# Mutating a nanobody against a DUF1828 domain-containing protein

Target, a DUF1828 domain-containing protein from unclassified Spirulinaceae: MKRAELEALGRSLRRINPSLLRKPADVSTRIWYQGGEPYFDVFVDLKAGEIDWFQVTLRGRFLCWRRDGTGWQTGTTNELQTEVQVLYPASKTVTLDDTLDGQFVHCVQSLLATRADDPLLGRLAAFCTQAYLQVS

Starting nanobody, numbered sequentially rather than by an antibody scheme: EVQLVESGGGLVQAGGSLRLSCVASGITVSDNLLAWYRQPPGNERDWVATIFGDSLNYADSVKGRFTVSRDNAKNTLYLQMNSLEPEDTATYYCWDAYSDIWGQGTLVTVSS

The two are predicted to dock like this:
Amino acid sequence: MKRAELEALGRSLRRINPSLLRKPADVSTRIWYQGGEPYFDVFVDLKAGEIDWFQVTLRGRFLCWRRDGTGWQTGTTNELQTEVQVLYPASKTVTLDDTLDGQFVHCVQSLLATRADDPLLGRLAAFCTQAYLQVS
Amino acid sequence: EVQLVESGGGLVQAGGSLRLSCVASGITVSDNLLAWYRQPPGNERDWVATIFGDSLNYADSVKGRFTVSRDNAKNTLYLQMNSLEPEDTATYYCWDAYSDIWGQGTLVTVSS
Repeated sequence: MKRAELEALGRSLRRINPSLLRKPADVSTRIWYQGGEPYFDVFVDLKAGEIDWFQVTLRGRFLCWRRDGTGWQTGTTNELQTEVQVLYPASKTVTLDDTLDGQFVHCVQSLLATRADDPLLGRLAAFCTQAYLQVS
Repeated sequence: EVQLVESGGGLVQAGGSLRLSCVASGITVSDNLLAWYRQPPGNERDWVATIFGDSLNYADSVKGRFTVSRDNAKNTLYLQMNSLEPEDTATYYCWDAYSDIWGQGTLVTVSS
């Protein structure tokens, strides 16, 4: 992906009004950034100011981290709403990769880094560095 | 423990230059996403510039006048500020994104 495209994707992220969110009861804050193209979203759950979970979906791919010991996951989102779900194992609308997709992690990290003007997006970009320790 | 210590602020005439330093401990400046912010008197903290690997980004208001750099041997982040304007008057902070730690700030005053 070219630098100009990464910058355009980053610039398109906007924080959505909290009144439009539903969050898990045990999470103190859920933050949503909506991207400028379909199926591009960033979600972050904070617990006492610490990242508890976050997820980025972009162009049918997803990256997720969860503090509960699950760690880093990448995969494919299936944006179709069908009743037959043989391609969607236990996850709702996702198919997990067998191994972490380092190229997609790098892509997400790069686009988030263009938005370090938002401290939370900058923190997420920096946090993605830990995924490389899991890959290597 | 992560610590960031800014220095190099002071009084300067419009059109002048200053270089700010941020000495880091507990992190490695070459490996981390680091940024400069500034807080004008009585206003909110504004983003100035970011460095992460080979990637550099600047706020439109400082682009072409300010340059961020680092010296890995001294574990230090720099902000070179040229062609200073009175609107650049602020307390300047460095920030480490991973730890979410801020420095204490260094005051820059630009007189007309």

All structures and binding effects here are inferred by computation, not observed in experiments.

## Variant 1

Should p.Leu33Arg/p.Tyr98Arg/p.Asp100Gly be made, recognition of the target is predicted to deteriorate. The mutations add positive charge to CDR1 and CDR3 and remove an acid. Neither version docks convincingly, so no contacts can explain the difference, and the starting design remains the parent sequence.

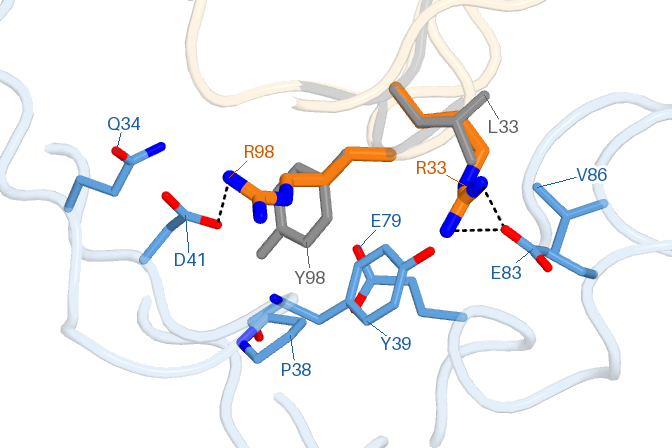
Binder mutations p.Leu33Arg/p.Tyr98Arg near target Tyr39, Asp41, Glu79 and Glu83, with the old binder superposed on the new pose, old side chains gray, new ones orange and target residues blue. Each close-up shows one of several predicted models, with close polar atoms joined by dashes; the text goes by what most predictions agree on, which may be fewer bonds.

## Variant 2

My read on p.Gly53Leu/p.Leu56Thr/p.Asn57His is a probable large gain in predicted affinity. With these CDR2 mutations, a credible binding mode appears. The binder's Thr56 backbone hydrogen-bonds to target Arg3, and its His57 ring rests against target Thr114, while its Leu53 finds no consistent partner. The credit cannot be divided, and all three enter the parent sequence.

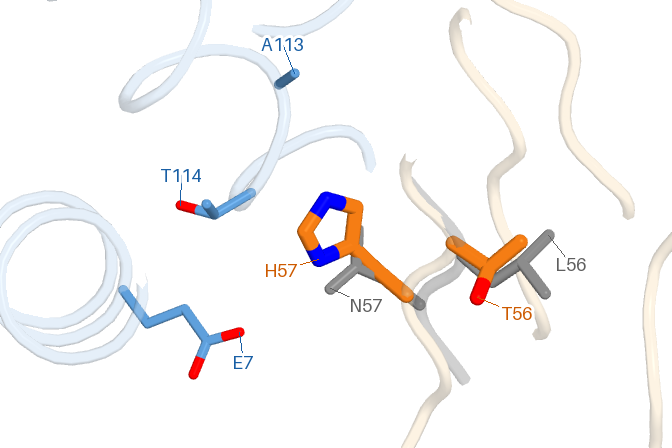
Binder mutations p.Leu56Thr/p.Asn57His with target Glu7, Ala113 and Thr114.

## Variant 3

Should the binder carry p.Leu33Gly/p.His57Arg/p.Tyr98Ser, its computed affinity will fall sharply. In the parent sequence, Leu33 meets target Ala113, His57 meets target Thr114, and Tyr98 lies across target Ala126, Phe127 and Gln130, hydrogen-bonding to the last. Glycine and serine offer far less surface, and arginine replaces a compact ring with a long, charged chain. Any of these could explain why the docking becomes unreliable, and none is kept.

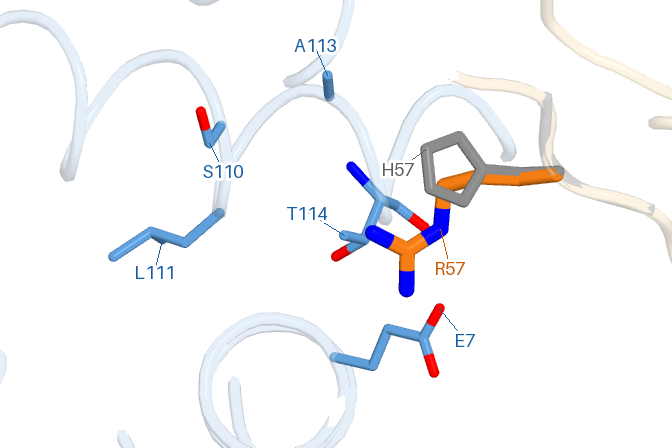
Binder mutation p.His57Arg, superposed on the earlier pose, with target Glu7, Ala113 and Thr114.

## Variant 4

With p.Phe52Ile/p.Leu53Glu/p.His57Arg, the modelled hold on the target loosens greatly. The parent sequence sets Phe52 against target Gln109 and His57 against target Thr114, with Leu53 unengaged; the variant has no dependable placement. Arginine at 57 has now featured in both recent losses, which makes it suspect without isolating it. The parent sequence stands.

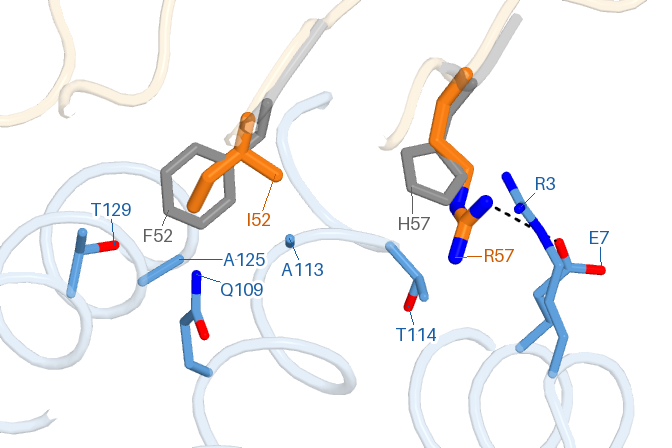
Binder mutations p.Phe52Ile/p.His57Arg with target Arg3, Gln109, Ala113 and Thr114.

## Variant 5

Should p.Leu33Ile/p.Phe52Leu/p.Trp95Ser be made, predicted recognition will deteriorate badly. The binding mode dissolves, and the mutations are dropped. The binder's Trp95 had covered target Pro119, Gly122 and Arg123, a surface serine is too small to span. That is an appealing explanation, but the residues facing target Ala113 and Gln109 change too.

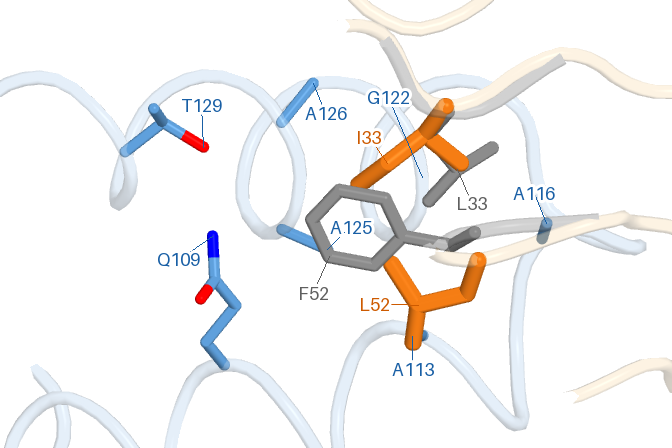
Binder mutations p.Leu33Ile/p.Phe52Leu, superposed on the earlier pose, with target Gln109, Ala113 and Ala125.

## Variant 6

For p.Asn32His/p.Tyr98Asn, my read is a large gain in computed affinity. Binder position 32, in CDR1, makes no lasting contact before or after. In CDR3, Asn98 still meets target Ala126 but gives up tyrosine's contacts with target Phe127 and Gln130, including the hydrogen bond. The contacts alone do not explain the gain, though a shorter side chain may sit more easily against this helix. Both mutations join the parent sequence.

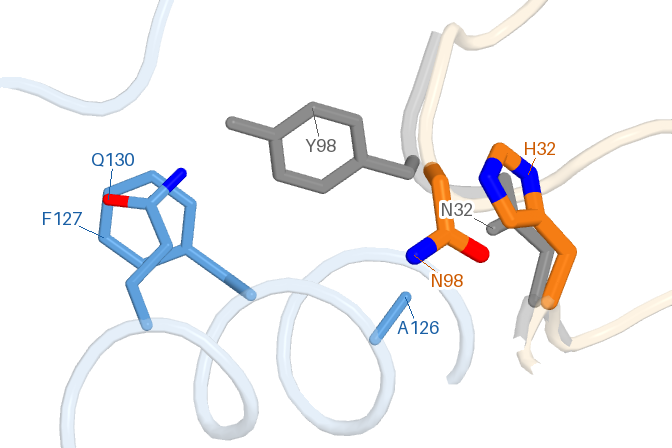
Binder mutations p.Asn32His/p.Tyr98Asn with target Ala126, Phe127 and Gln130.

## Variant 7

Should the binder carry p.Thr50Val/p.Asn98Ser, its affinity is expected to fall steeply. Its Thr50 had touched target Ala116, and its Asn98 target Ala126; now no trustworthy complex forms. Valine keeps threonine's shape but loses the hydroxyl, and serine shortens the reach at 98. Either could matter, and neither is retained.

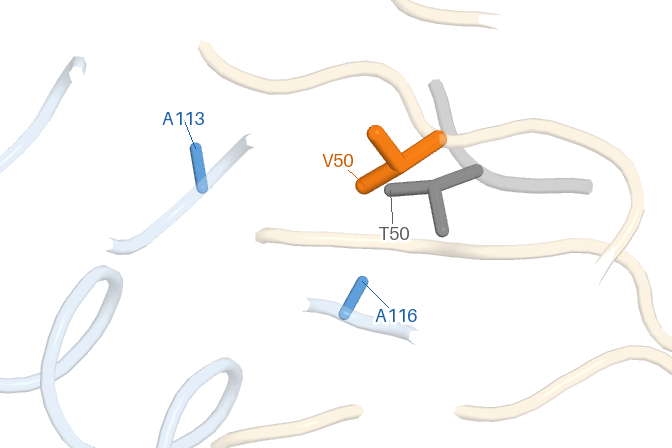
Binder mutation p.Thr50Val with target Ala113 and Ala116.

## Variant 8

With p.Asn98Tyr, the binder's predicted hold loosens drastically. This reversion replaces the small amide beside target Ala126 with the original ring, and the docking becomes uncertain. It also isolates position 98: with His32 present, asparagine is strongly preferred. Tyrosine did allow a defined complex alongside Asn32, so its bulk seems a context-dependent liability. Asn98 stays.

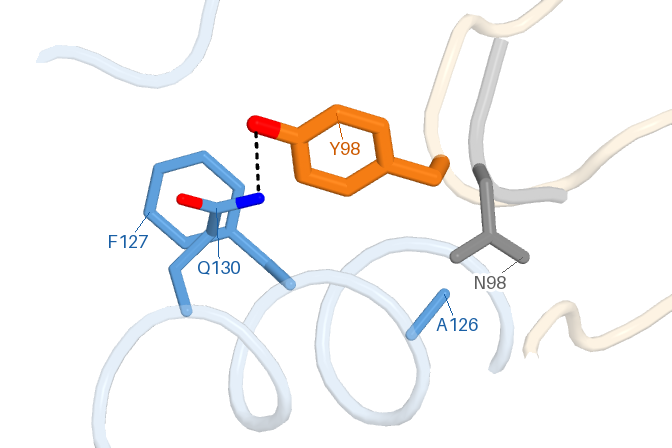
Binder mutation p.Asn98Tyr with target Ala126, Phe127 and Gln130.

## Variant 9

Should p.Leu33Asp/p.Phe52Thr be made, modelled recognition will deteriorate severely. In the parent sequence, both residues lean on target Ala113, and Phe52 also reaches target Gln109. The variant fails to settle anywhere convincingly and is discarded. Burying a carboxylate against alanine would be costly, although the smaller, more polar threonine may contribute.

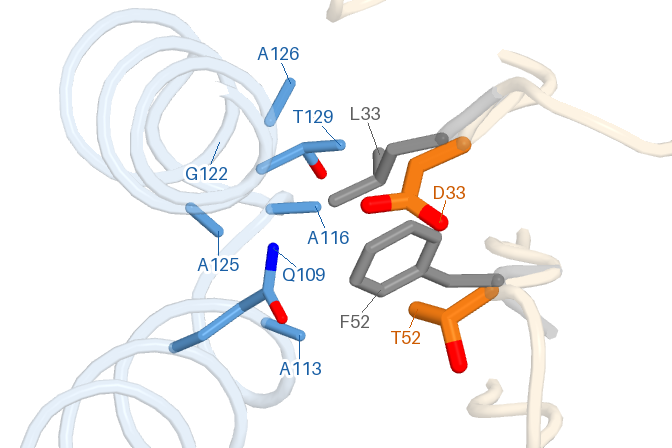
Binder mutations p.Leu33Asp/p.Phe52Thr, superposed on the earlier pose, with target Gln109, Ala113 and Ala125.

## Variant 10

I read p.Ser55Leu/p.Thr56Asn as a probable loss in predicted affinity. Binder position 55 only grazes target Arg3, whether serine or leucine. At 56, the backbone hydrogen bond to that arginine fades to a glancing contact. Since the bond uses the main chain, the mutations may act by shifting the CDR2 loop. The parent sequence is unchanged.

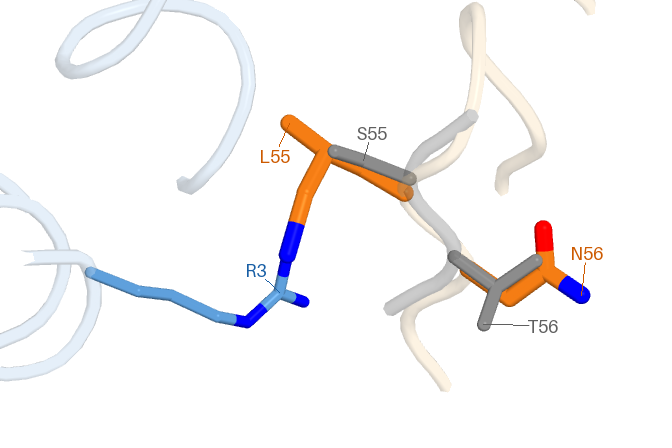
Binder mutations p.Ser55Leu/p.Thr56Asn with target Arg3.

## Variant 11

Should the binder carry p.Ser30Arg, its computed affinity will hold roughly steady. Neither side chain at this CDR1 position engages the target consistently, which probably explains why extra length and charge make so little difference. The parent sequence keeps Ser30.

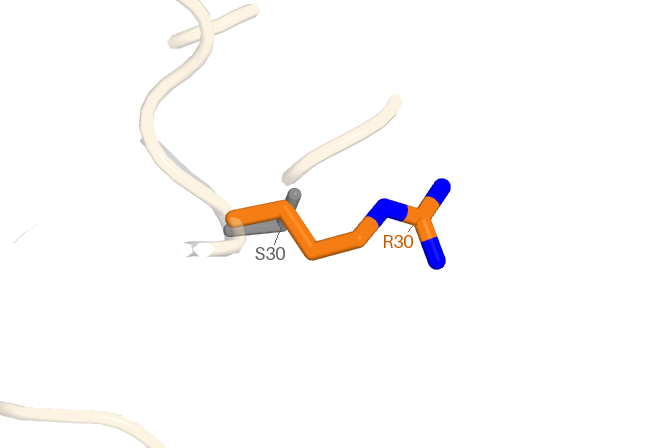
Binder mutation p.Ser30Arg, with no target residue near enough to draw.

## Variant 12

With p.Leu33Ile, the hold on the target is predicted to loosen markedly. The binder's Leu33 fits against target Ala113, yet its isomer leaves no reliable binding mode. Isoleucine is similarly hydrophobic but branches nearer the backbone, so shape appears to matter here. That fits the earlier losses involving glycine, aspartate and isoleucine at this position. Leu33 stays.

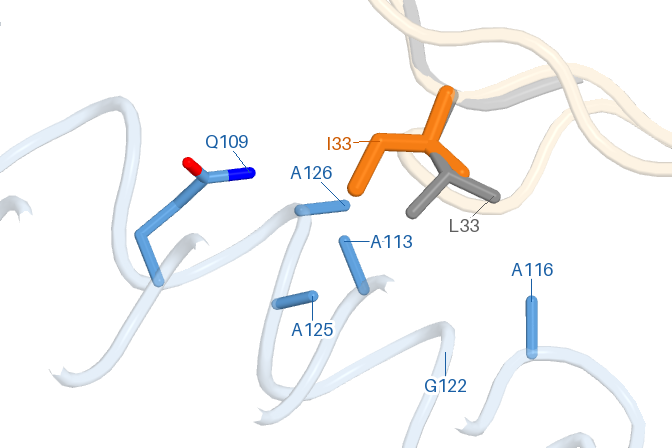
Binder mutation p.Leu33Ile with target Ala113, Ala125 and Ala126.

## Variant 13

Should p.Ser55Ile be made, recognition is expected to deteriorate greatly. Both residues merely brush target Arg3, so the contacts do not account for this. A bulky hydrophobe may suit this part of CDR2 poorly, consistent with the loss involving Leu55. Serine is retained.

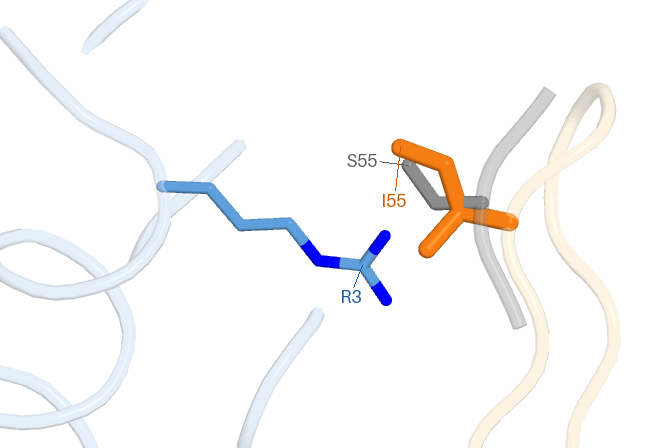
Binder mutation p.Ser55Ile with target Arg3.

## Variant 14

My read on p.Phe52Tyr is a large loss in modelled affinity. The binder's Phe52 lies against target Gln109 and Ala113, and adding just a hydroxyl leaves the complex poorly defined. There may be no room for the longer ring system, or no partner for its polar tip. The mutation is dropped.

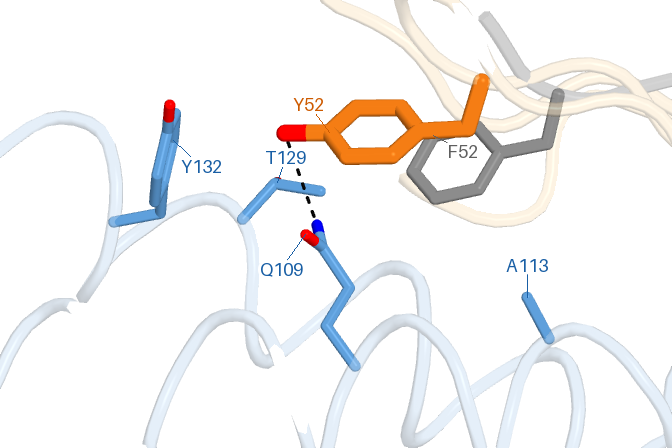
Binder mutation p.Phe52Tyr with target Gln109, Ala113, Thr129 and Tyr132.

## Variant 15

Should the binder carry p.Phe52Val, its predicted affinity will rise substantially. Position 52 trades target Gln109 and Ala113 for target Thr129, and CDR1 gains contacts too. The binder's Asp31 now hydrogen-bonds through its backbone to target Gln130 and touches target Leu133, while its Leu33 reaches target Ala125.

I infer that a compact, nonpolar side chain lets these loops settle closer to the helix. Isoleucine, leucine and threonine at 52 appeared only alongside other mutations, so their own effects remain unknown. Val52 is kept.

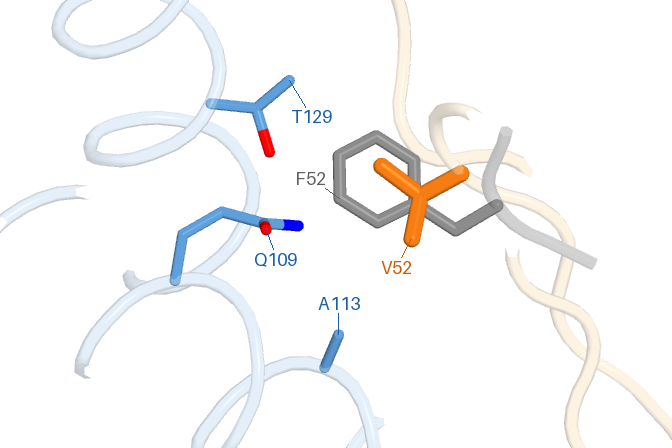
Binder mutation p.Phe52Val with target Gln109, Ala113 and Thr129.

## What the target wants

Variant 15 is the best design overall, with a confidently modelled interface and far better predicted binding than the start. It carries p.Asn32His/p.Phe52Val/p.Gly53Leu/p.Leu56Thr/p.Asn57His/p.Tyr98Asn.

Final sequence: EVQLVESGGGLVQAGGSLRLSCVASGITVSDHLLAWYRQPPGNERDWVATIVLDSTHYADSVKGRFTVSRDNAKNTLYLQMNSLEPEDTATYYCWDANSDIWGQGTLVTVSS

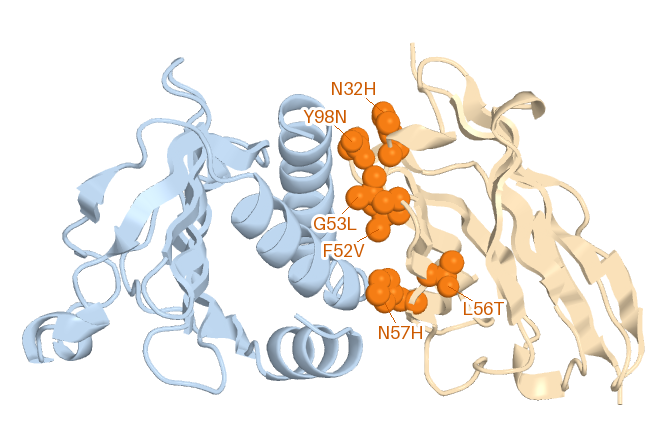
The whole final complex, with the target pale blue, the binder pale orange and side chains that differ from the start as orange spheres.

The predictions favor well-fitted hydrophobes against the target's alanine-rich helical face. The binder's Leu33 covers target Ala113, Ala125 and Ala126, its Val52 meets target Thr129, and its Leu53 now reaches target Thr129, Tyr132 and Leu133. Binder Trp95 supplies a broad ring over target Pro119, Gly122 and Arg123, while a modest amide at 98 suits target Ala126. Beside the target's loop, binder Trp47 and Thr50 contact Ala116, binder Trp47 also contacts Asp117, and binder Tyr37 hydrogen-bonds to the Ala116 backbone.

Polar groups complete the modelled interface. The binder's Thr56 backbone and His57 hydrogen-bond to target Arg3, with that histidine also resting on target Ala113 and Thr114. Binder Asp100 forms a salt bridge with target Arg123, and the binder's Asp31 backbone bonds to target Gln130.

Single mutations give the firmest guidance: the predictions favor leucine over isoleucine at 33, valine over aromatic rings at 52, serine over isoleucine at 55, and asparagine over tyrosine at 98. They argue more tentatively against Val50, Asn56, Arg57 and Ser95 in the binder, each seen only in combination.